# Mutating a minibinder against ribonuclease P protein

The target is the ribonuclease P protein component from Actinomycetota.

Target sequence: MSRADGEGPREKRGRITRSRDFDAVYRRGRSAANRHMVVYAFPREREGDTDARLGLSVSKKVGGAVQRNRVKRVLREQFAGLDNRVPAGQDVVVIARRGLAEYADEQGSAAVGARLGELLERLFEAGGATP

Starting binder sequence: ELPEDSPEFEIGAAYIKYLMKEMKKELGVVKVTLEKVAEGFSPENQKIMRKNAKKLEKAVKEHDHEIYDFN

Computed backbone of the complex, before any changes:
Amino acid sequence: MSRADGEGPREKRGRITRSRDFDAVYRRGRSAANRHMVVYAFPREREGDTDARLGLSVSKKVGGAVQRNRVKRVLREQFAGLDNRVPAGQDVVVIARRGLAEYADEQGSAAVGARLGELLERLFEAGGATP
Amino acid sequence: ELPEDSPEFEIGAAYIKYLMKEMKKELGVVKVTLEKVAEGFSPENQKIMRKNAKKLEKAVKEHDHEIYDFN
Repeated sequence: MSRADGEGPREKRGRITRSRDFDAVYRRGRSAANRHMVVYAFPREREGDTDARLGLSVSKKVGGAVQRNRVKRVLREQFAGLDNRVPAGQDVVVIARRGLAEYADEQGSAAVGARLGELLERLFEAGGATP
Repeated sequence: ELPEDSPEFEIGAAYIKYLMKEMKKELGVVKVTLEKVAEGFSPENQKIMRKNAKKLEKAVKEHDHEIYDFN
């Protein structure tokens, strides 16, 4: 898209950090969780014709390096089939919880995808008056 | 101070890692420090980030964190 070479000619003191309100973006984010994962979605301030981004965060609590890499791969593959559920201008971070690698082994990658899709529906579904 | 295993800490660490990657791209540098990211937060949150700096730096470095663009 655009080349980021110091934000071009715009002149503001500390503009990379001070021209953005990271707190406001963080507070406008929404999260949903089940026993397997947490999904955090937030608006990207730099708007454009940018599709959603996916961040995967897999802590050491999930397992060893092999298990963590497997969880990341499954989540990436399953999210690719669900990206149409994410509104334009949103970024999504999926945080794996303890037990997810075992769940994927026992129930399969599609089951992981179903659990991810359920959280995305909760984040972006237009519910009733009560969320 | 947040416990490292709390969802709030995990979300915060993941968001900070995301910001580091974005700022690296925008600034054209190979590394962005936690202190640089903190400048974009309120004074209240900067204080929390400094108070938890060692835990945050550990989490950011030790979590496997990958970002994918979908076009």

All structures and changes in binding described here come from computation, not experiment.

## G12L + K36E

Q: Binder G12, in helix 1, only grazes target Y26, and binder K36, in helix 2, has no lasting partner. What do leucine and glutamate do in their places?

A: Predicted affinity rises sharply, and this variant becomes the current lead. L12 rests against target Y26, while E36 forms a salt bridge with target R13. Covering an aromatic ring and complementing a positive charge could both help, but their shares cannot be separated.

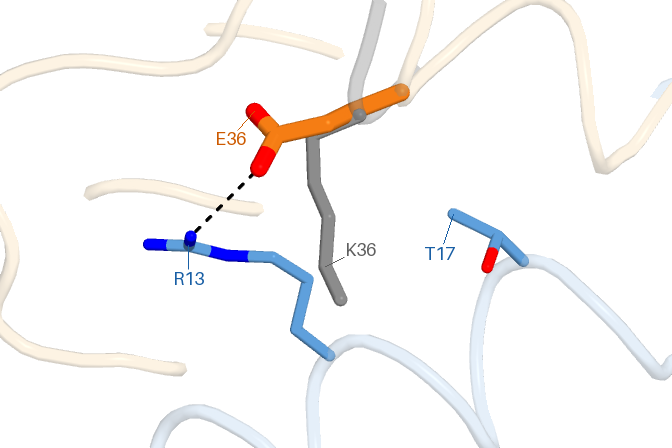
K36E, with the old side chain in gray, the new one in orange, and target R13 and T17 in blue. These views use one predicted model apiece and draw its polar contacts as dashes; some don't hold up in repeat predictions, and the text doesn't count them.

## A14Y

Q: Binder A14, in helix 1, sits against target I95. How does tyrosine compare?

A: It ranks lower than the current lead. Y14 touches target V93 instead, and neighboring binder Y15 loses contact with target Y40. The ring is probably too bulky for the space between the helix and the target's sheet.

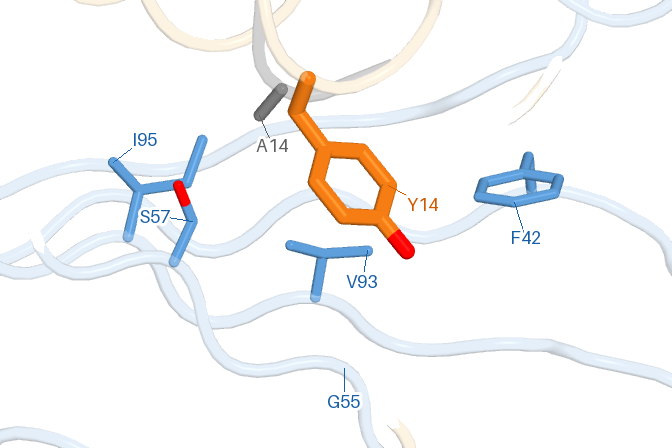
A14Y beside target F42, G55, S57, V93 and I95.

## Y15A

Q: Binder Y15, in helix 1, contacts target V25, Y26, Y40 and F42 and hydrogen-bonds to the backbone of target F22. What happens with alanine?

A: Predicted affinity falls steeply. A15 merely brushes target Y26. A methyl group apparently cannot fill this largely aromatic pocket, and it offers no hydrogen bond.

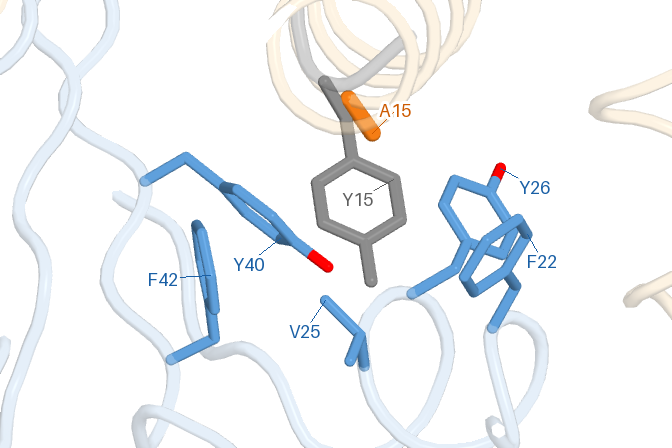
Y15A among target F22, V25, Y26, Y40 and F42.

## E22Y + L27E

Q: In binder helix 1, E22 forms a salt bridge with target R53, and L27 lies against target K12, R13 and I16. How do tyrosine and glutamate fare?

A: The variant is far inferior by the score. Neither new residue holds a target contact, and the binder shifts position. Losing the salt bridge, the leucine's nonpolar contacts or both may be responsible.

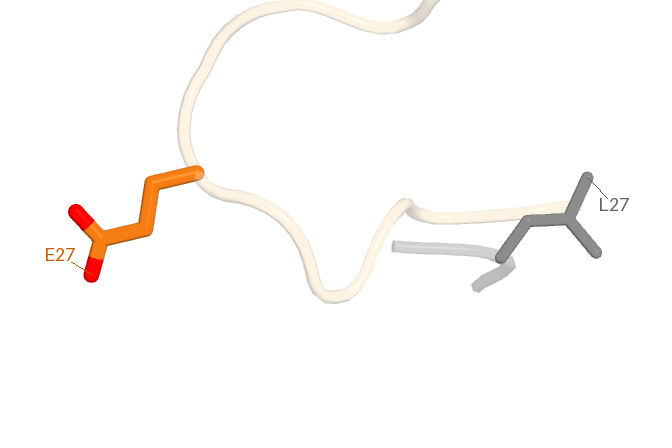
L27E, with the old binder laid onto the new pose.

## A14Q + F70L

Q: Binder A14 touches target I95. F70, in the binder's strand, pairs its backbone with target A52 and contacts target L54, F79, A80 and D83. What follows from glutamine at 14 and leucine at 70?

A: This pair ranks much lower. Q14 hydrogen-bonds to target S57 and touches V93 and I95 there, but L70 retains only target L54 and loses the backbone pairing. The missing aromatic anchor is a likely cause, though crowding at position 14 may contribute.

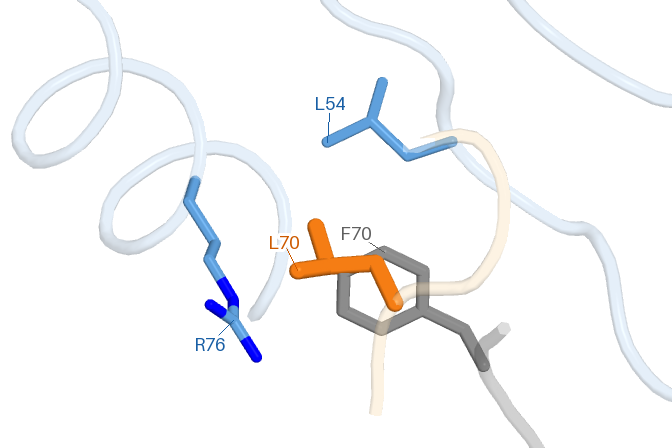
F70L near target L54 and R76, with the old binder laid onto the new pose.

## H65L

Q: H65, in the binder's strand, leans on target S57. What is the effect of leucine?

A: Predicted affinity rises, and H65L joins the current lead. L65 spans target G55, L56 and S57. A nonpolar side chain seems to cover this stretch of strand better, even though binder D64 loses its salt bridge to target R68.

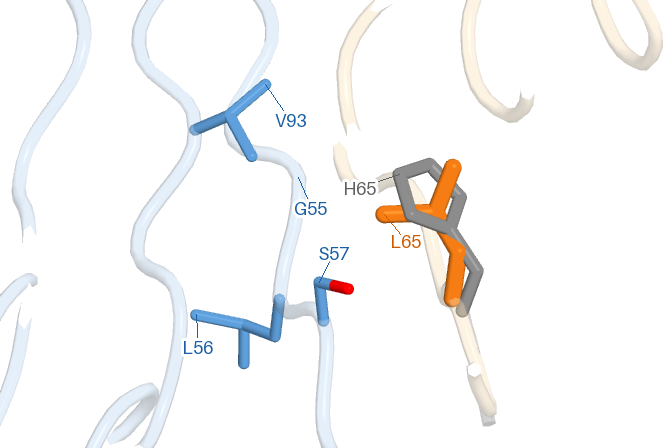
H65L with target G55, L56, S57 and V93.

## F41N + D64M

Q: Binder loop residue F41 contacts target F22, D23 and Y26. Binder strand residue D64 pairs its backbone with target V58 and its charge with target K72. How do asparagine and methionine compare?

A: The variant ranks far lower. The binder cannot be placed reliably, so its new contacts are unknown. Removing a ring from an aromatic patch and an acid from beside a lysine could each be costly.

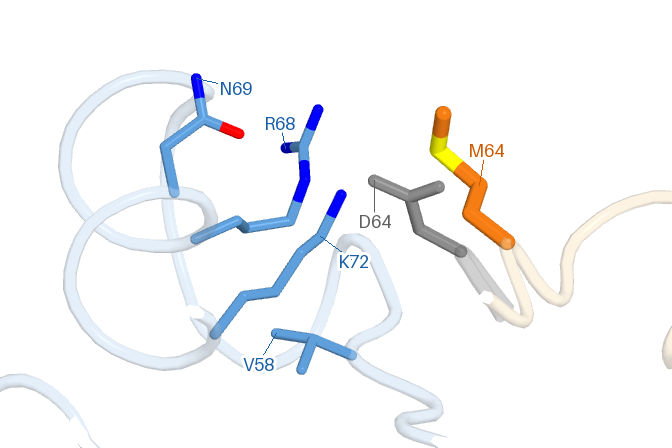
D64M with target V58, R68, N69 and K72.

## E66L

Q: Binder strand residue E66 bonds backbone to backbone with target L56 and forms a salt bridge with target K72. What does leucine change?

A: Predicted affinity is about the same, so the current lead keeps E66. L66 preserves the backbone bond and still lies against target K72, suggesting that this salt bridge adds little by itself.

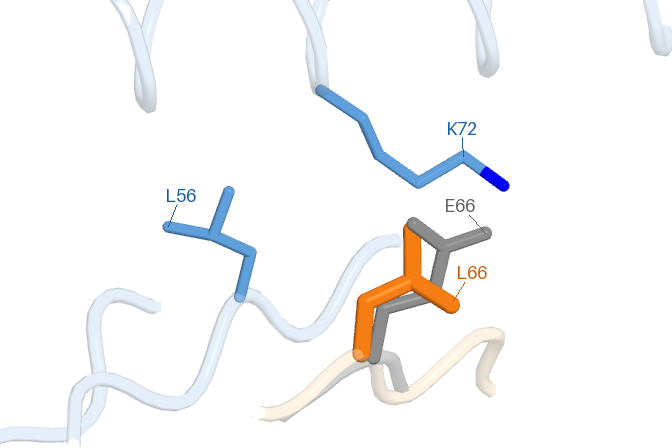
E66L beside target L56 and K72.

## G40A + E62H

Q: Binder G40, in helix 2, makes backbone hydrogen bonds with target F22 and D23, as does binder E62, in helix 3, with target K60. Where do alanine and histidine place the design?

A: It ranks about level, and neither mutation is kept. A40 trades its backbone bonds for contact with target T17 and F22. H62 keeps its bond and also rests against target K60. Gains and losses may cancel.

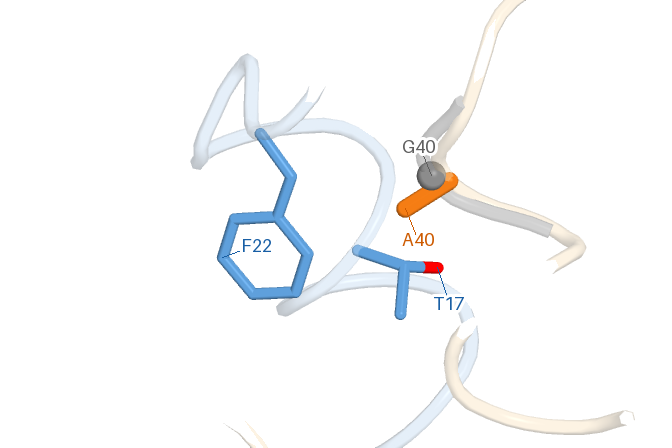
G40A next to target T17 and F22.

## I11V

Q: Binder I11, in helix 1, touches target S31, V38 and Y40. How does valine perform?

A: It is superior by the score and enters the current lead. V11 retains only target Y40, while binder P7 now meets target A33. The smaller side chain may let the helix settle differently, but the contacts do not clearly explain the gain.

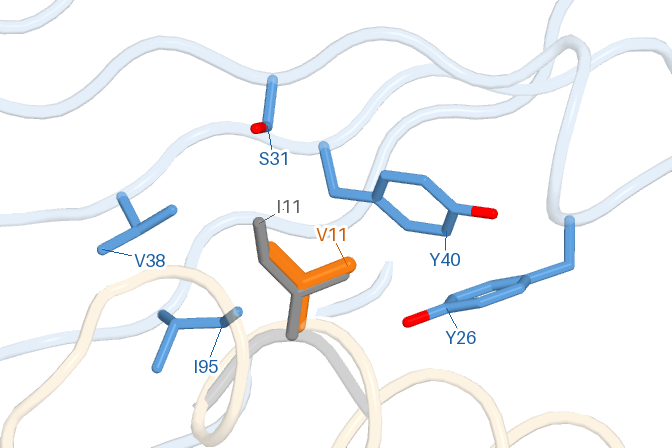
I11V among target Y26, S31, V38, Y40 and I95.

## L27E + G40N

Q: Binder L27 now rests on target R13, and binder G40 bonds to the backbone of target D23. What results from glutamate and asparagine?

A: Predicted affinity falls a long way. E27 finds no steady partner, and N40 touches target R20 instead of making the backbone bond. Binder L12 and Y15 both lose target Y26, which suggests a wider disturbance that either mutation could cause.

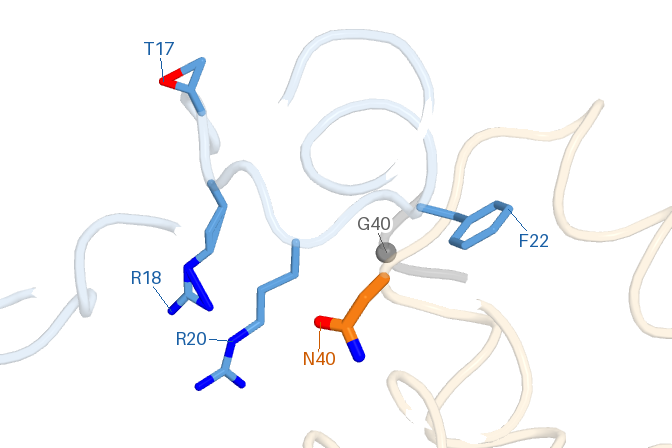
G40N with target T17, R18, R20 and F22.

## L12Q + L65I

Q: Binder L12 covers target Y26, and binder L65 spans target G55, L56 and S57. How do glutamine and isoleucine compare?

A: Together they rank lower. Q12 stays against target Y26 and adds a hydrogen bond to it, but I65 misses target L56, and binder Y15 loses its bond to target F22. Leucine's nonpolar surface or its shape may fit better at one or both sites.

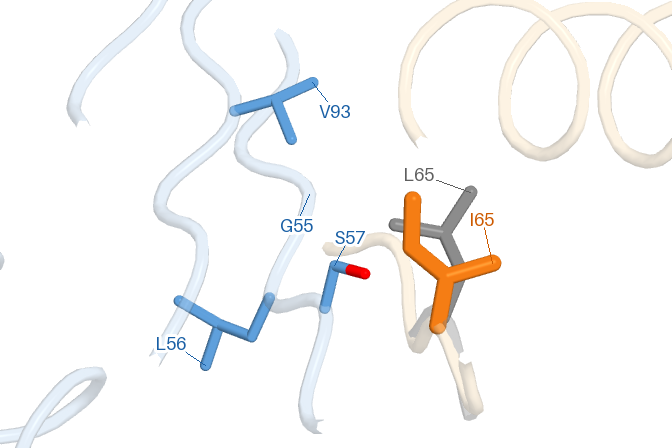
L65I beside target G55, L56, S57 and V93.

## D64Q + N71R

Q: Binder D64 has a backbone bond to target V58 and a salt bridge to target K72. The binder's terminal N71 skims target D51, A52 and D83. What do glutamine and arginine do?

A: Predicted affinity hardly moves, and the current lead stands. Q64 keeps the backbone bond and hydrogen-bonds to target K72, while R71 makes only glancing contacts. A neutral polar group appears adequate at position 64.

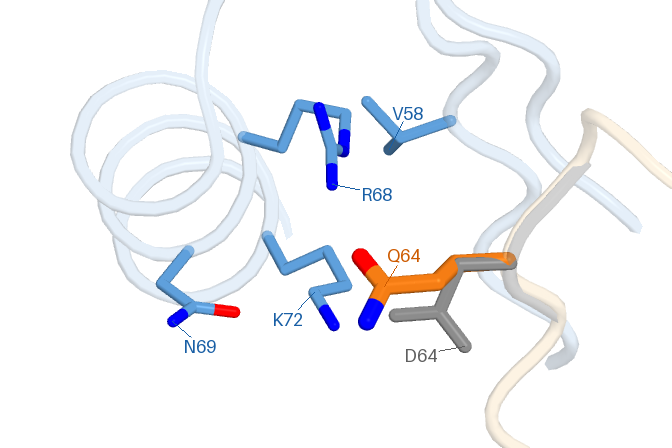
D64Q near target V58, R68, N69 and K72.

## E36G

Q: In the current lead, binder E36 in helix 2 has no persistent target contact. What happens with glycine?

A: The variant is inferior by the score. G36 has no partner either, so direct contacts do not explain this. Glycine may loosen the helix or remove a longer-range attraction to target R13.

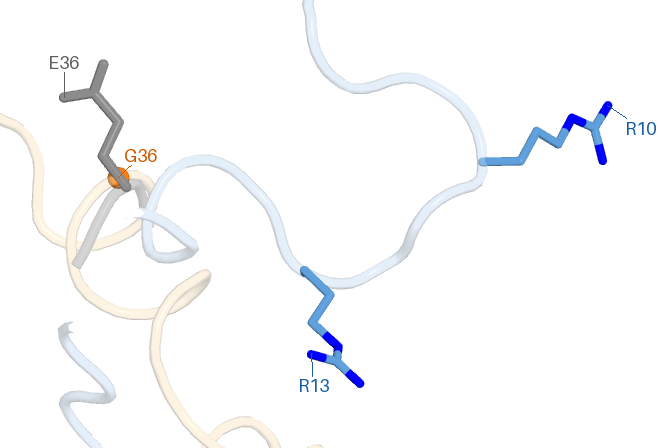
E36G with target R10 and R13.

## E4D + Y15Q

Q: Binder loop residue E4 has no stable partner, while binder Y15 sits among target V25, Y26, Y40 and F42 and bonds to target F22. How do aspartate and glutamine fare?

A: Predicted affinity falls. D4 just grazes target K61, and Q15 keeps only target Y26 and Y40, without the hydrogen bond. Given the result for Y15A, the lost tyrosine is the likelier cause.

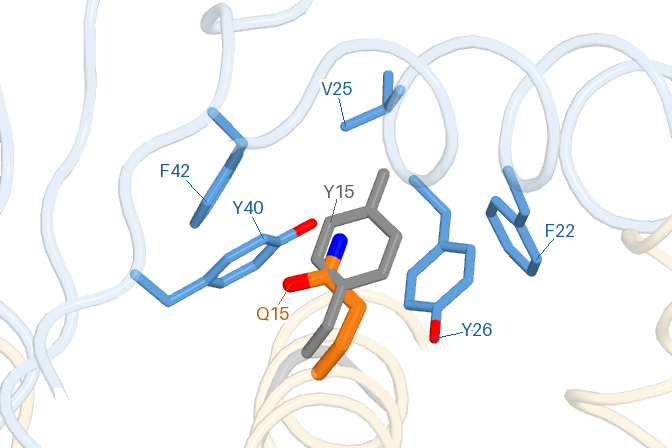
Y15Q among target F22, V25, Y26, Y40 and F42.

## K25L + E66L

Q: Binder K25, in helix 1, lies near the similarly charged target R53. Binder E66 pairs with target L56 by backbone and target K72 by charge. What if both become leucine?

A: The design ranks far lower. L25 brushes target I16, and L66 keeps its backbone bond and its contact with target K72. Binder Y15, M23 and F41 all lose interactions with target F22. Since E66L alone is neutral in an earlier lead, K25L or the combination is probably responsible.

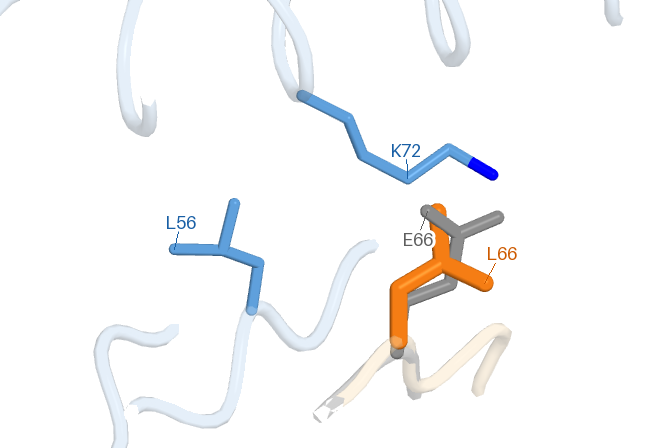
E66L with target L56 and K72.

## N71Q

Q: Binder N71 makes only faint contact with target D51, A52 and D83. What does the longer glutamine do?

A: The two designs are roughly equal by the score, so N71 stays. Q71 hydrogen-bonds to the backbone of target D83, but such a bond at a presumably mobile chain end may be worth little.

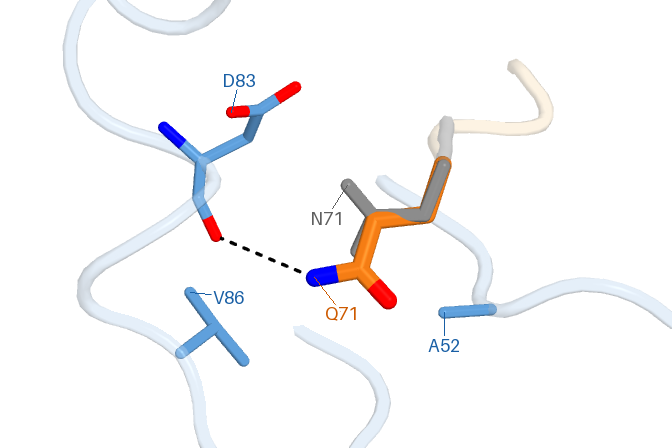
N71Q near target A52, D83 and V86.

## E10L + H63Q

Q: Binder E10, in helix 1, forms a salt bridge with target R97. Binder strand residue H63 hydrogen-bonds to target S57 and touches target S59. What comes of leucine and glutamine?

A: Predicted affinity rises, and both mutations pass into the current lead. L10 lies against target I95, while Q63 only skims target S57, V58 and S59. Binder E4 gains a salt bridge with target K61, and binder P7 reaches target V38. Better nonpolar coverage of the sheet is a plausible reason, though neither mutation is tested alone.

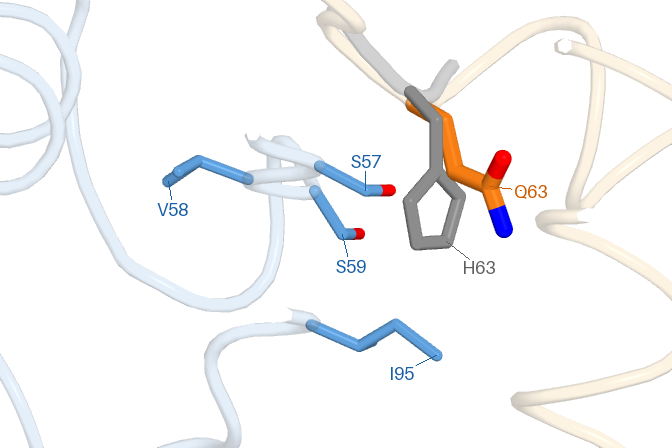
H63Q with target S57, V58, S59 and I95.

## G40H + I67K

Q: Binder G40 bonds to the backbone of target D23, and binder strand residue I67 rests against target R53. How do histidine and lysine compare?

A: By the score, this variant is much inferior. H40 loses the backbone bond, instead hydrogen-bonding to target T17 and touching target F22. K67 puts a positive charge beside target R53. Repulsion, bulk at position 40 or both could explain the drop.

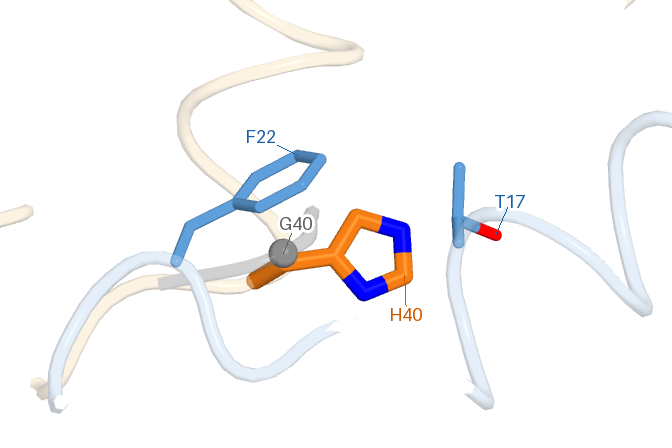
G40H beside target T17 and F22.

## The overall best design

The best design carries E10L + I11V + G12L + K36E + H63Q + H65L. It ranks far higher than the start, and its interface is predicted with confidence.

Final binder sequence: ELPEDSPEFLVLAAYIKYLMKEMKKELGVVKVTLEEVAEGFSPENQKIMRKNAKKLEKAVKEQDLEIYDFN

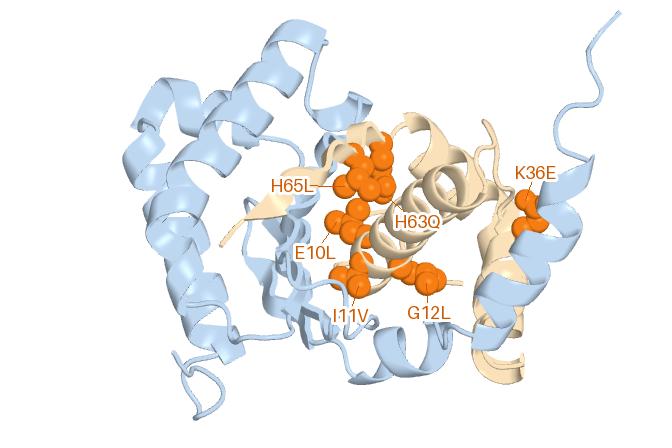
The whole final complex, with the target in pale blue, the binder in pale orange and side chains that differ from the start as orange spheres.

## What this target wants from a binder

In binder helix 1, the predictions favor tyrosine at 15, filling the pocket of target V25, Y26, Y40 and F42. Around it they favor compact residues, alanine at 14 and valine at 11. Leucines at 10 and 12 cover target I95 and Y26, although each is supported only by paired mutations.

The binder's strand pairs its backbone with target A52, L54, L56 and V58. It does best with leucine at 65 and, less certainly, phenylalanine at 70. Positions 64 and 66 can each do without their charge in at least one variant, and position 71 tolerates other polar residues.

Facing the target's helical region, the favored binder has leucine at 27 and glutamate at 36 near target R13, plus a small residue at 40 and phenylalanine at 41 near target F22 and D23.

The predictions argue against shrinking binder Y15, a large ring at 14 and glycine at 36. Paired mutations also caution against an acid at 27, bulk at 40, a positive charge at 67, and hydrophobic replacements for binder E22 or K25.